# Fitting a nanobody to holo-[acyl-carrier-protein] synthase

Let's begin with a glutamate. It sat on a helix of our target, bacterial holo-[acyl-carrier-protein] synthase, and a nanobody loop curled around it, offering hydrogen bonds from its own backbone. Every structure and binding effect I describe came from a prediction model, so treat them as plausible guesses rather than measurements.

Here is the target: MIIGTGIDLVDIPRFERTLERTPRLLQRLFAPSERTLRLASLAARYAAKEALIKALGGSDGVHWTEIEIASEPSGRPVFVLSGSTAAVVAERGITSLHLSMSHDAGLATAFVVAEGAPL

And here is the starting nanobody: QVQLVESGGGLVQPGGSLRLSCAASGFTFKEYIMTWVRQAPGKGPEWIATISWRGSTDWADSTKGRFTISRDNAKNTLYLQMTSLKPEDTALYYCARGFGVDFDEGDSPYRGPGTQVTVSS

The two are predicted to dock like this:
């Protein structure tokens, strides 16, 4: 059963300018493993985290650094959740999260589907 | 193959100056934020400064005003100019790709082997 969906679109040049002015913002937005990525990959992960929050229907109990986007061996992106964010997802009856990301033409995008059992 | 190689360390007297370099290869240097970190004997890593893609900087309070971080994207090189050096600045100095000091969780940041700076009278 689909519990929620989310989509987000990030203008990569604008994302760059924001982080350029405040580089320490990376510590607030990204897990330690993510902070070493190139600009386009950071923008896509930003879009993925926004899309997840939209799929949850709000951000109460959600912390951005507890949302990590990792890669499977195939290169497929997956969420790795921890802390209170993992608890929030579980409390919503969500059993599976699906993520797709892309970037092209100066844009990054992400799409999230949250699935779960009927309540 | 990602490589970061630091140079320019050495022995210097208190009040002296050093310029460290970090030569980067194996990745598109201009696409990444870069960081200087130091580690004194018996202490954990200490973040010094981060420089963004176009040269904007963010600093730890301990080195603000004495050290200058810069980058040359055409030469794939990161720099740390150190002045007014103190004995407490004695440490292994290394550059890292990205932002952060704690990467022991399977996705460790790329860093160089470091260059030793020793400040002693």
């Amino acid at each position: 059963m689909i519990i929620g969906t989310g989509i987000d679109l990030v203008d990569i040049p604008r994302f760059e300018r924001t982080l350029e002015r405040t580089p320490r913002l990376l510590q607030r937005l990204f897990a330690p493993s993510e902070r070493t990525l190139r600009l386009a990959s950071l923008a896509a992960r930003y879009a993925a985290k926004e899309a997840l929050i939209k799929a949850l229907g709000g951000s109460d109990g959600v912390h951005w650094t507890e949302i990590e986007i990792a890669s499977e061996p195939s290169g497929r992106p997956v969420f790795v959740l921890s802390g209170s964010t993992a608890a929030v997802v579980a409390e919503r009856g969500i059993t599976s999260l699906h993520l797709s990301m892309s970037h092209d033409a100066g844009l990054a995008t992400a799409f999230v589907v949250a699935e779960g059992a009927p309540l | 193959q990602v490589q970061l190689v630091e140079s320019g360390g050495g022995l210097v007297q208190p009040g002296g100056s050093l310029r460290l370099s970090c030569a980067a290869s194996g990745f598109t240097f201009k696409e990444y934020i870069m960081t200087w970190v130091r580690q004194a004997p018996g202490k954990g890593p200490e973040w010094i400064a981060t420089i963004s893609w176009r040269g904007s900087t963010d600093w730890a309070d301990s080195t603000k005003g004495r050290f200058t971080i810069s980058r040359d994207n055409a030469k794939n090189t990161l720099y740390l100019q150190m002045t007014s050096l103190k004995p407490e600045d004695t440490a292994l100095y290394y550059c890292a790709r990205g932002f952060g000091v704690d990467f022991d969780e399977g996705d460790s940041p790329y860093r160089g082997p470091g260059t030793q700076v020793t400040v002693s009278s």

I'll number residues sequentially along each chain, without an antibody scheme. That glutamate was the target's E20, and the loop was the binder's CDR2, where W53 also lay against target E16, L19 and L39. In CDR1, E31 and Y32 met the target's T36–R38 loop, while I33 touched its L26. From CDR3, F99 reached target R24, L26 and Q27.

Each variant was made from the best design so far, which I'll call the working design, and compared with it. A change was carried forward only where I say so.

## Around the target's T36–R38 loop

We start with Y32Q and P109T, which together produced looser predicted binding than the working design. The binder's Y32 had rested against target T36, L37 and R38, whereas P109 in CDR3 had no lasting contact. The variant could not be placed with confidence. I suspect the lost aromatic ring, but the pair did not isolate it.

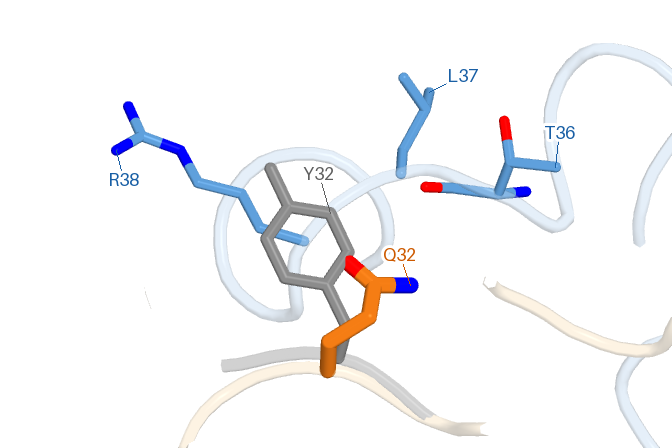
Y32Q overlaid on the earlier pose, with the old side chain gray, the new one orange, and target T36, L37 and R38 blue. Here and below, any dashes link polar atoms that lie close in one sampled model; the description keeps to bonds found in a majority of the models.

The G98Q variant, in CDR3, was predicted to bind less strongly. The glycine had only grazed target R35 and T36, and with glutamine no reliable pose emerged. Glycine takes little room and allows unusual backbone angles, either of which may have mattered here.

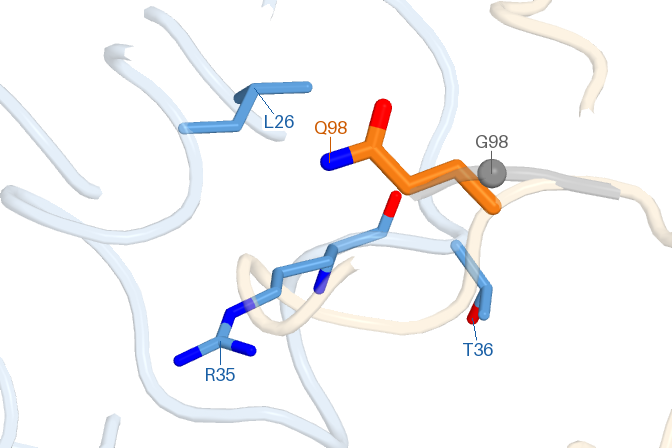
G98Q overlaid on the earlier pose, near target L26, R35 and T36.

Taken together, I33V and P109D appeared to disfavor binding in the model. The binder's I33 had leaned on target L26, and valine is a carbon shorter, so it may have fallen short. But the new pose was uncertain, and replacing proline with a charged residue could also have disturbed CDR3.

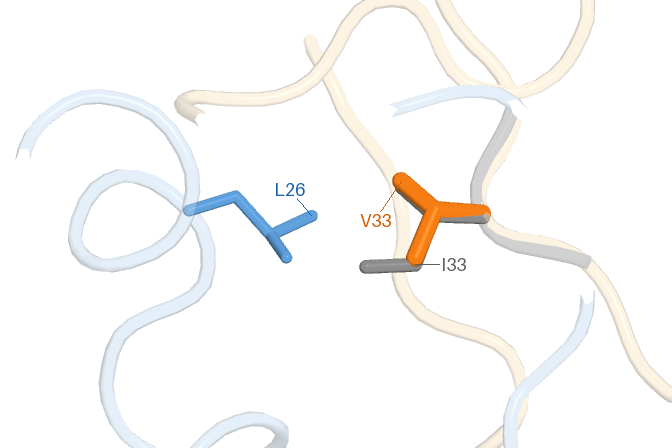
I33V overlaid on the earlier pose, beside target L26.

For F99R, the computed outcome was negative for binding. The binder's phenylalanine had lain against target R24, L26 and Q27, with its backbone hydrogen-bonded to that of R35. Arginine yielded no dependable pose. A flexible positive side chain was presumably a poor match for a leucine flanked by arginines.

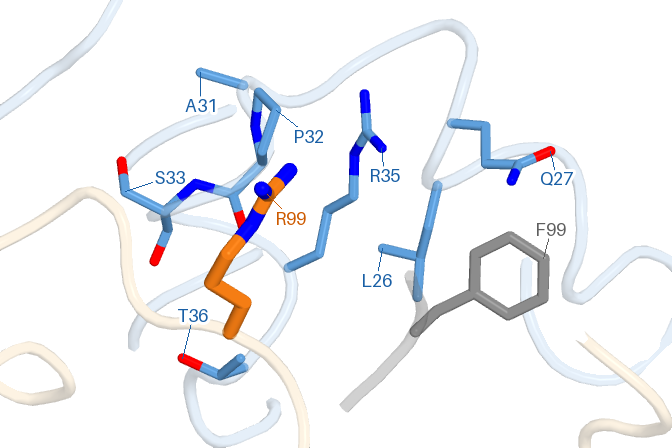
F99R overlaid on the earlier pose, with target residues including L26, Q27 and R35.

Relative to the working design, R97Q made the nanobody a poorer predicted binder. This CDR3 arginine had donated a hydrogen bond to the backbone of target T36. Glutamine can donate too, but perhaps lacked the reach; the variant's placement was too uncertain to tell.

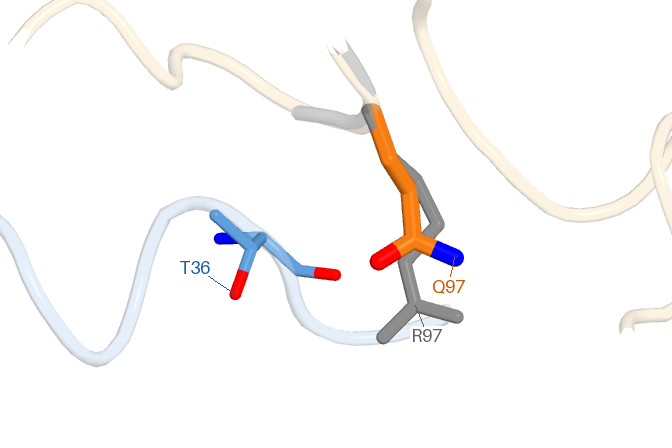
R97Q overlaid on the earlier pose, next to target T36.

With F99Y in place, modelled binding was stronger, and this became the working design. Tyrosine kept the phenylalanine's contacts, including the backbone bond, and added packing against target P23 and R35. Over in CDR2, W53 gained target L42 and R54 settled against E16, while S52 stopped packing against E20. A ring with a polar tip plausibly suited this partly greasy, partly polar patch.

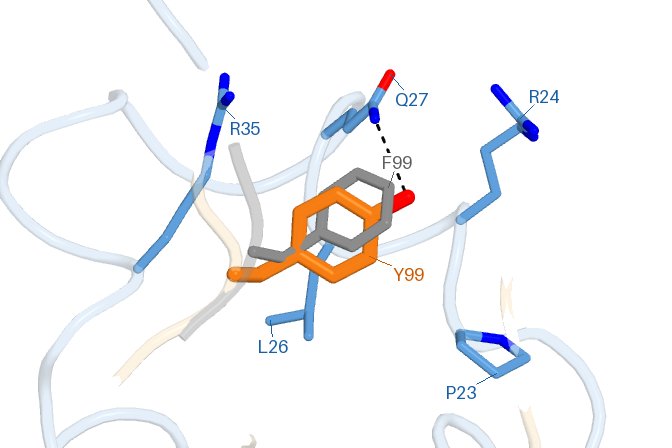
F99Y among target P23, R24, L26, Q27 and R35.

Next, E31D in CDR1 produced far looser predicted binding. The glutamate had lain along target R38 and made a backbone-to-backbone hydrogen bond with L39. Aspartate kept the charge on a shorter arm, yet the model found no convincing pose. Those contacts alone did not explain so large a drop.

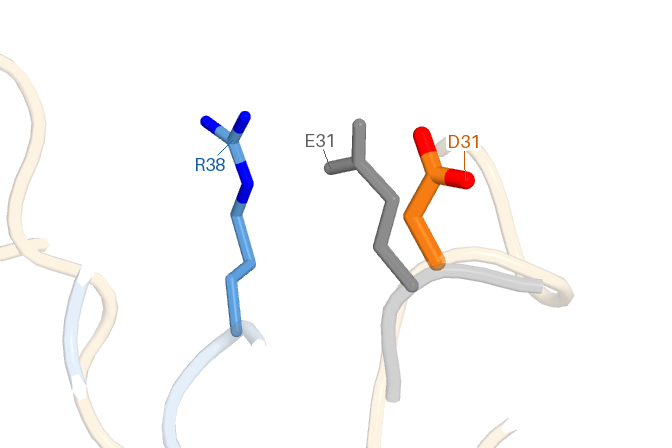
E31D beside target R38.

## CDR2 and the E20 helix

The S52F variant was predicted to bind far more strongly, and it became the working design. The binder's serine had been hydrogen-bonded to target E20; phenylalanine instead covered L19, P23 and L26. Its neighbour W53 gained packing against E20, although binder G55 lost its backbone bond to that glutamate and Y99 drew away from target P23 and R24. Burying the hydrophobic patch apparently outweighed those losses.

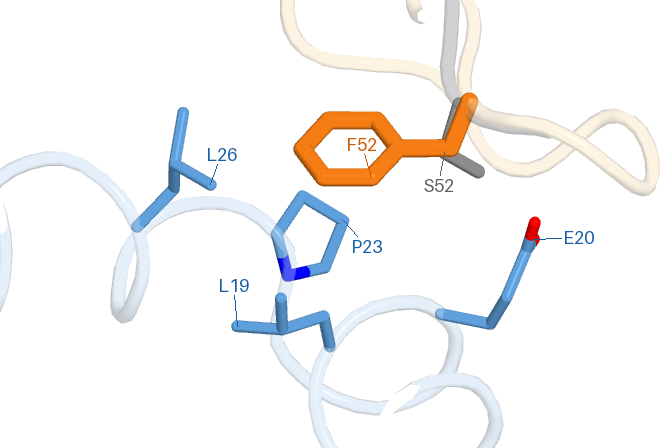
S52F with target L19, E20, P23 and L26.

As a pair, Y32V and W53Y appeared to disfavor modelled binding heavily. The binder's Y32 had touched target L37 and R38, and W53 had spanned E16, L19, E20, L39 and L42. Both side chains shrank, and no trustworthy pose remained. Lost packing was a likely cause, though this variant could not divide the blame.

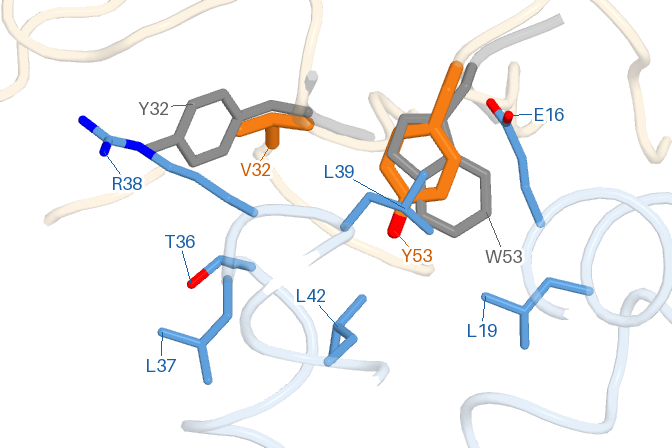
Y32V and W53Y, with target residues including E16, L19, L37, R38 and L39.

For S56K with T57A, the computed result was negative for binding. The binder's S56 had hydrogen-bonded to target E20 through both backbone and side chain, whereas lysine merely rested against it. Alanine lost the threonine's faint touch on target P23, and binder F52 picked up contact with E20. The missing hydrogen bonds looked the likelier cost, but the changes came together.

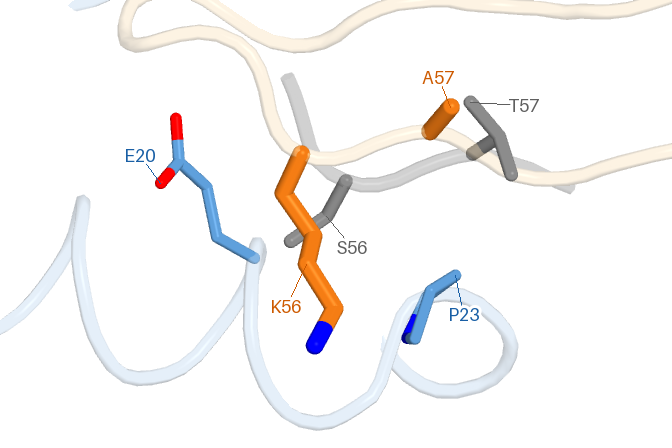
S56K and T57A near target E20 and P23.

## The surfaces at R35 and L39

Back in CDR3, G98S made the nanobody a much poorer predicted binder than the working design. Serine skimmed target R35 and T36 just as glycine had. The difference showed next door, where binder Y99 left target L26 and Q27 and gained T36. My reading is that even a small side chain at 98 could alter how the loop presented its ring.

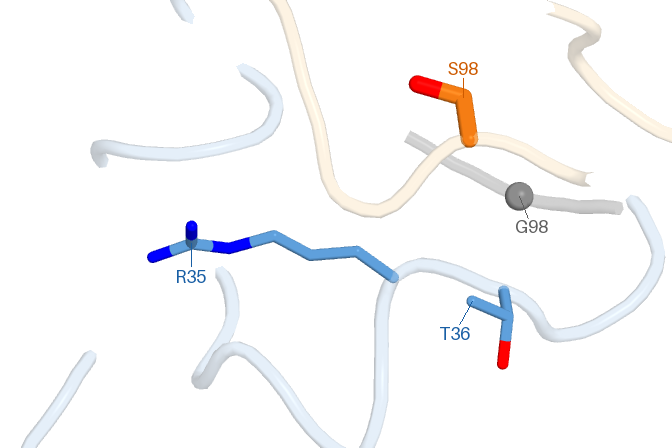
G98S beside target R35 and T36.

With W53Y alone in place, predicted binding was far weaker. Tyrosine kept the backbone bond to target E20 and still touched E16 and L39, but gave up packing against L19, E20 and L42. So this change was costly even with the binder's Y32 intact, presumably because a single ring could not span the surface that tryptophan's fused rings had covered.

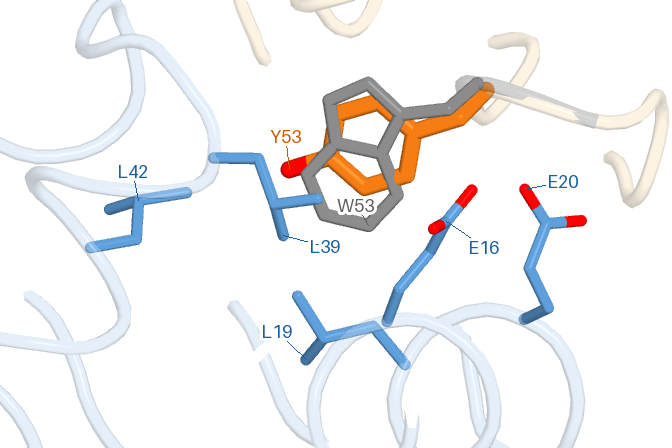
W53Y among target E16, L19, E20, L39 and L42.

G98N, compared with the working design, produced looser binding in the model. Asparagine actually packed against target T36, which glycine had only brushed, so the contacts did not account for the loss. Glutamine, serine and asparagine had now all fared worse here, and the penalty did not grow with size. That suggested a need for glycine's backbone freedom.

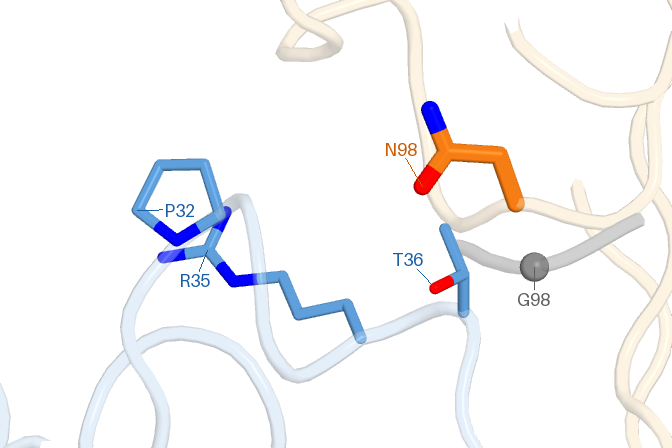
G98N near target P32, R35 and T36.

## The L19–P23–L26 patch and the surrounding interface

The variant with F52L and D107N was expected to bind more strongly, and both changes entered the working design. Leucine kept the contacts with target L19, P23 and L26 and added E20, while binder Y99 regained P23. In CDR3, D107 had scarcely reached target T36, and asparagine held no steady contact. Leucine may have fitted more neatly beside the tyrosine, but removing a negative charge could have helped as well.

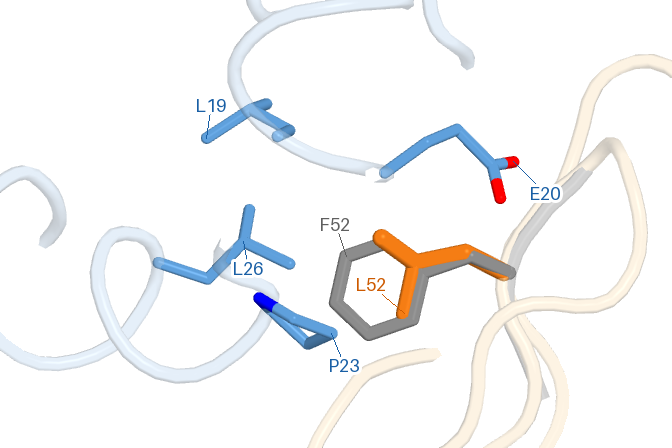
F52L with target L19, E20, P23 and L26.

Taken on its own, S56K appeared to disfavor binding in the prediction. This time the lysine kept its backbone bond to target E20 and lay against it, but the bonds made by serine's hydroxyl were gone. You might expect lysine to pair with a glutamate, yet no salt bridge appeared. A short, well-placed hydroxyl seemed worth more than an opposite charge.

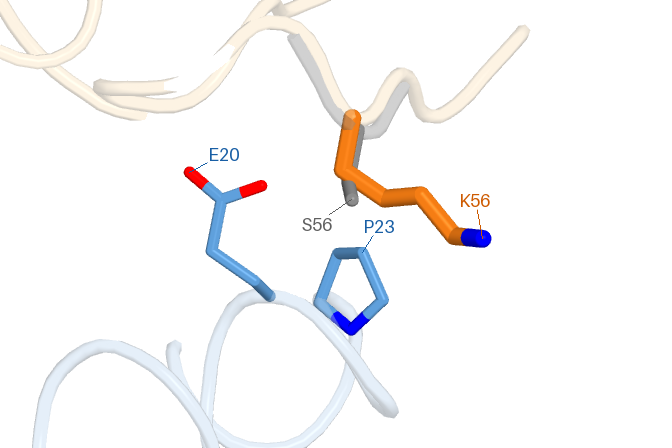
S56K beside target E20 and P23.

With E31D in place on this later working design, computed binding was about the same, and the change was not kept. The binder's E31 had by now formed a salt bridge with target R38. Aspartate lost both that bridge and the packing there, retaining the backbone bond to L39, and binder D102 lost touch with target P32. Recall that the same change had earlier been very costly. Perhaps the improved interface elsewhere could now absorb it.

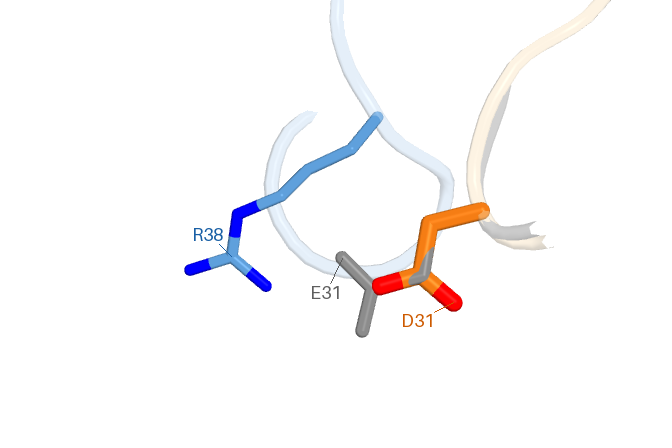
E31D next to target R38.

For S56K with Y99F, the computed outcome was unfavorable for binding. Lysine again lost serine's side-chain bonds to target E20, though it reached P23. Phenylalanine gave up tyrosine's hydrogen bond to target Q27 and its contact with P23, while gaining F30. The binder's W53 and R54 also stopped packing against E20. Since S56K had hurt by itself, the share due to Y99F remained unclear.

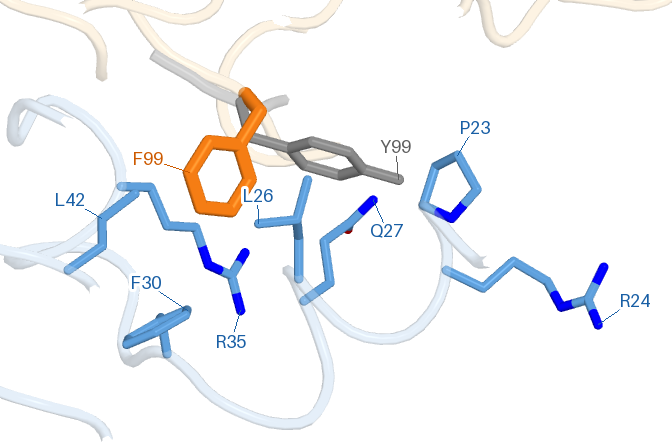
Y99F with target residues including P23, L26, Q27, F30 and R35.

Relative to the working design, L52W with D58Q made a far poorer predicted binder. Tryptophan touched the same target residues as leucine, but binder I33 lost target L26, and S56 lost part of its hydrogen bonding to E20. Further along CDR2, glutamine traded aspartate's salt bridge and packing with target R24 for contact with P23. Crowding at 52, the lost charge pair, or both could have been responsible.

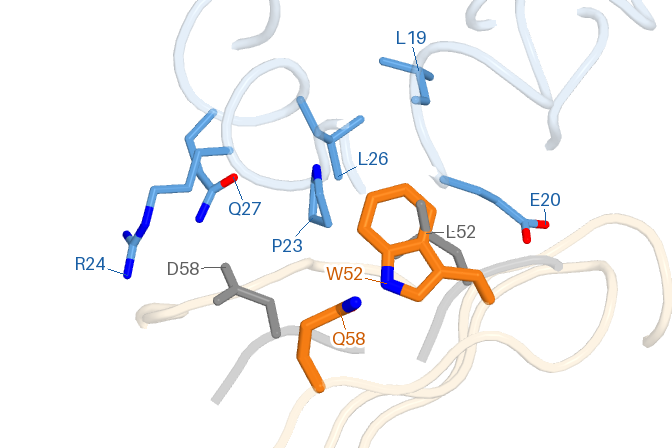
L52W and D58Q with target L19, E20, P23, R24, L26 and Q27.

## The whole interface

The best design overall carried S52L, F99Y and D107N, and was predicted to bind far better than the start, with a confidently modelled interface.

Here is its sequence: QVQLVESGGGLVQPGGSLRLSCAASGFTFKEYIMTWVRQAPGKGPEWIATILWRGSTDWADSTKGRFTISRDNAKNTLYLQMTSLKPEDTALYYCARGYGVDFDEGNSPYRGPGTQVTVSS

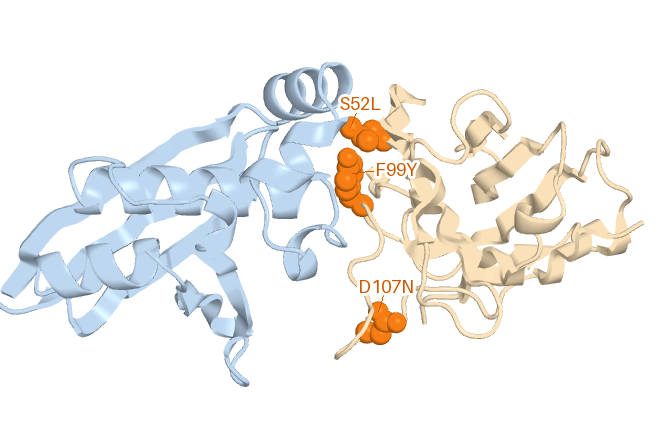
The whole final complex, with the target pale blue, the binder pale orange, and side chains that differ from the start as orange spheres.

So what did this target want? In the binder's CDR2, the predictions favored a hydrophobic side chain at 52 over target L19, P23 and L26, with phenylalanine well ahead of serine, and leucine better again when accompanied by D107N. They favored tryptophan at 53 to span from the E20 helix to L39 and L42, and serine at 56 to hydrogen-bond with E20. In CDR3, they preferred arginine at 97 to reach the target's T36 backbone, glycine at 98, and tyrosine at 99 against target L26 and Q27.

The binder's Y32, I33 and D58 also looked worth keeping, for aromatic packing, hydrophobic contact and a salt bridge respectively, though each was only changed alongside something else. Glutamate was the safer choice at 31, where the cost of shortening depended on the rest of the design.

As for what to avoid, the predictions argued against a smaller ring at 53, lysine at 56, a side chain at 98 and arginine at 99, and more tentatively against tryptophan at 52. They favored a binder that covered the hydrophobic patch while keeping its hydrogen bonds to the glutamate we began with.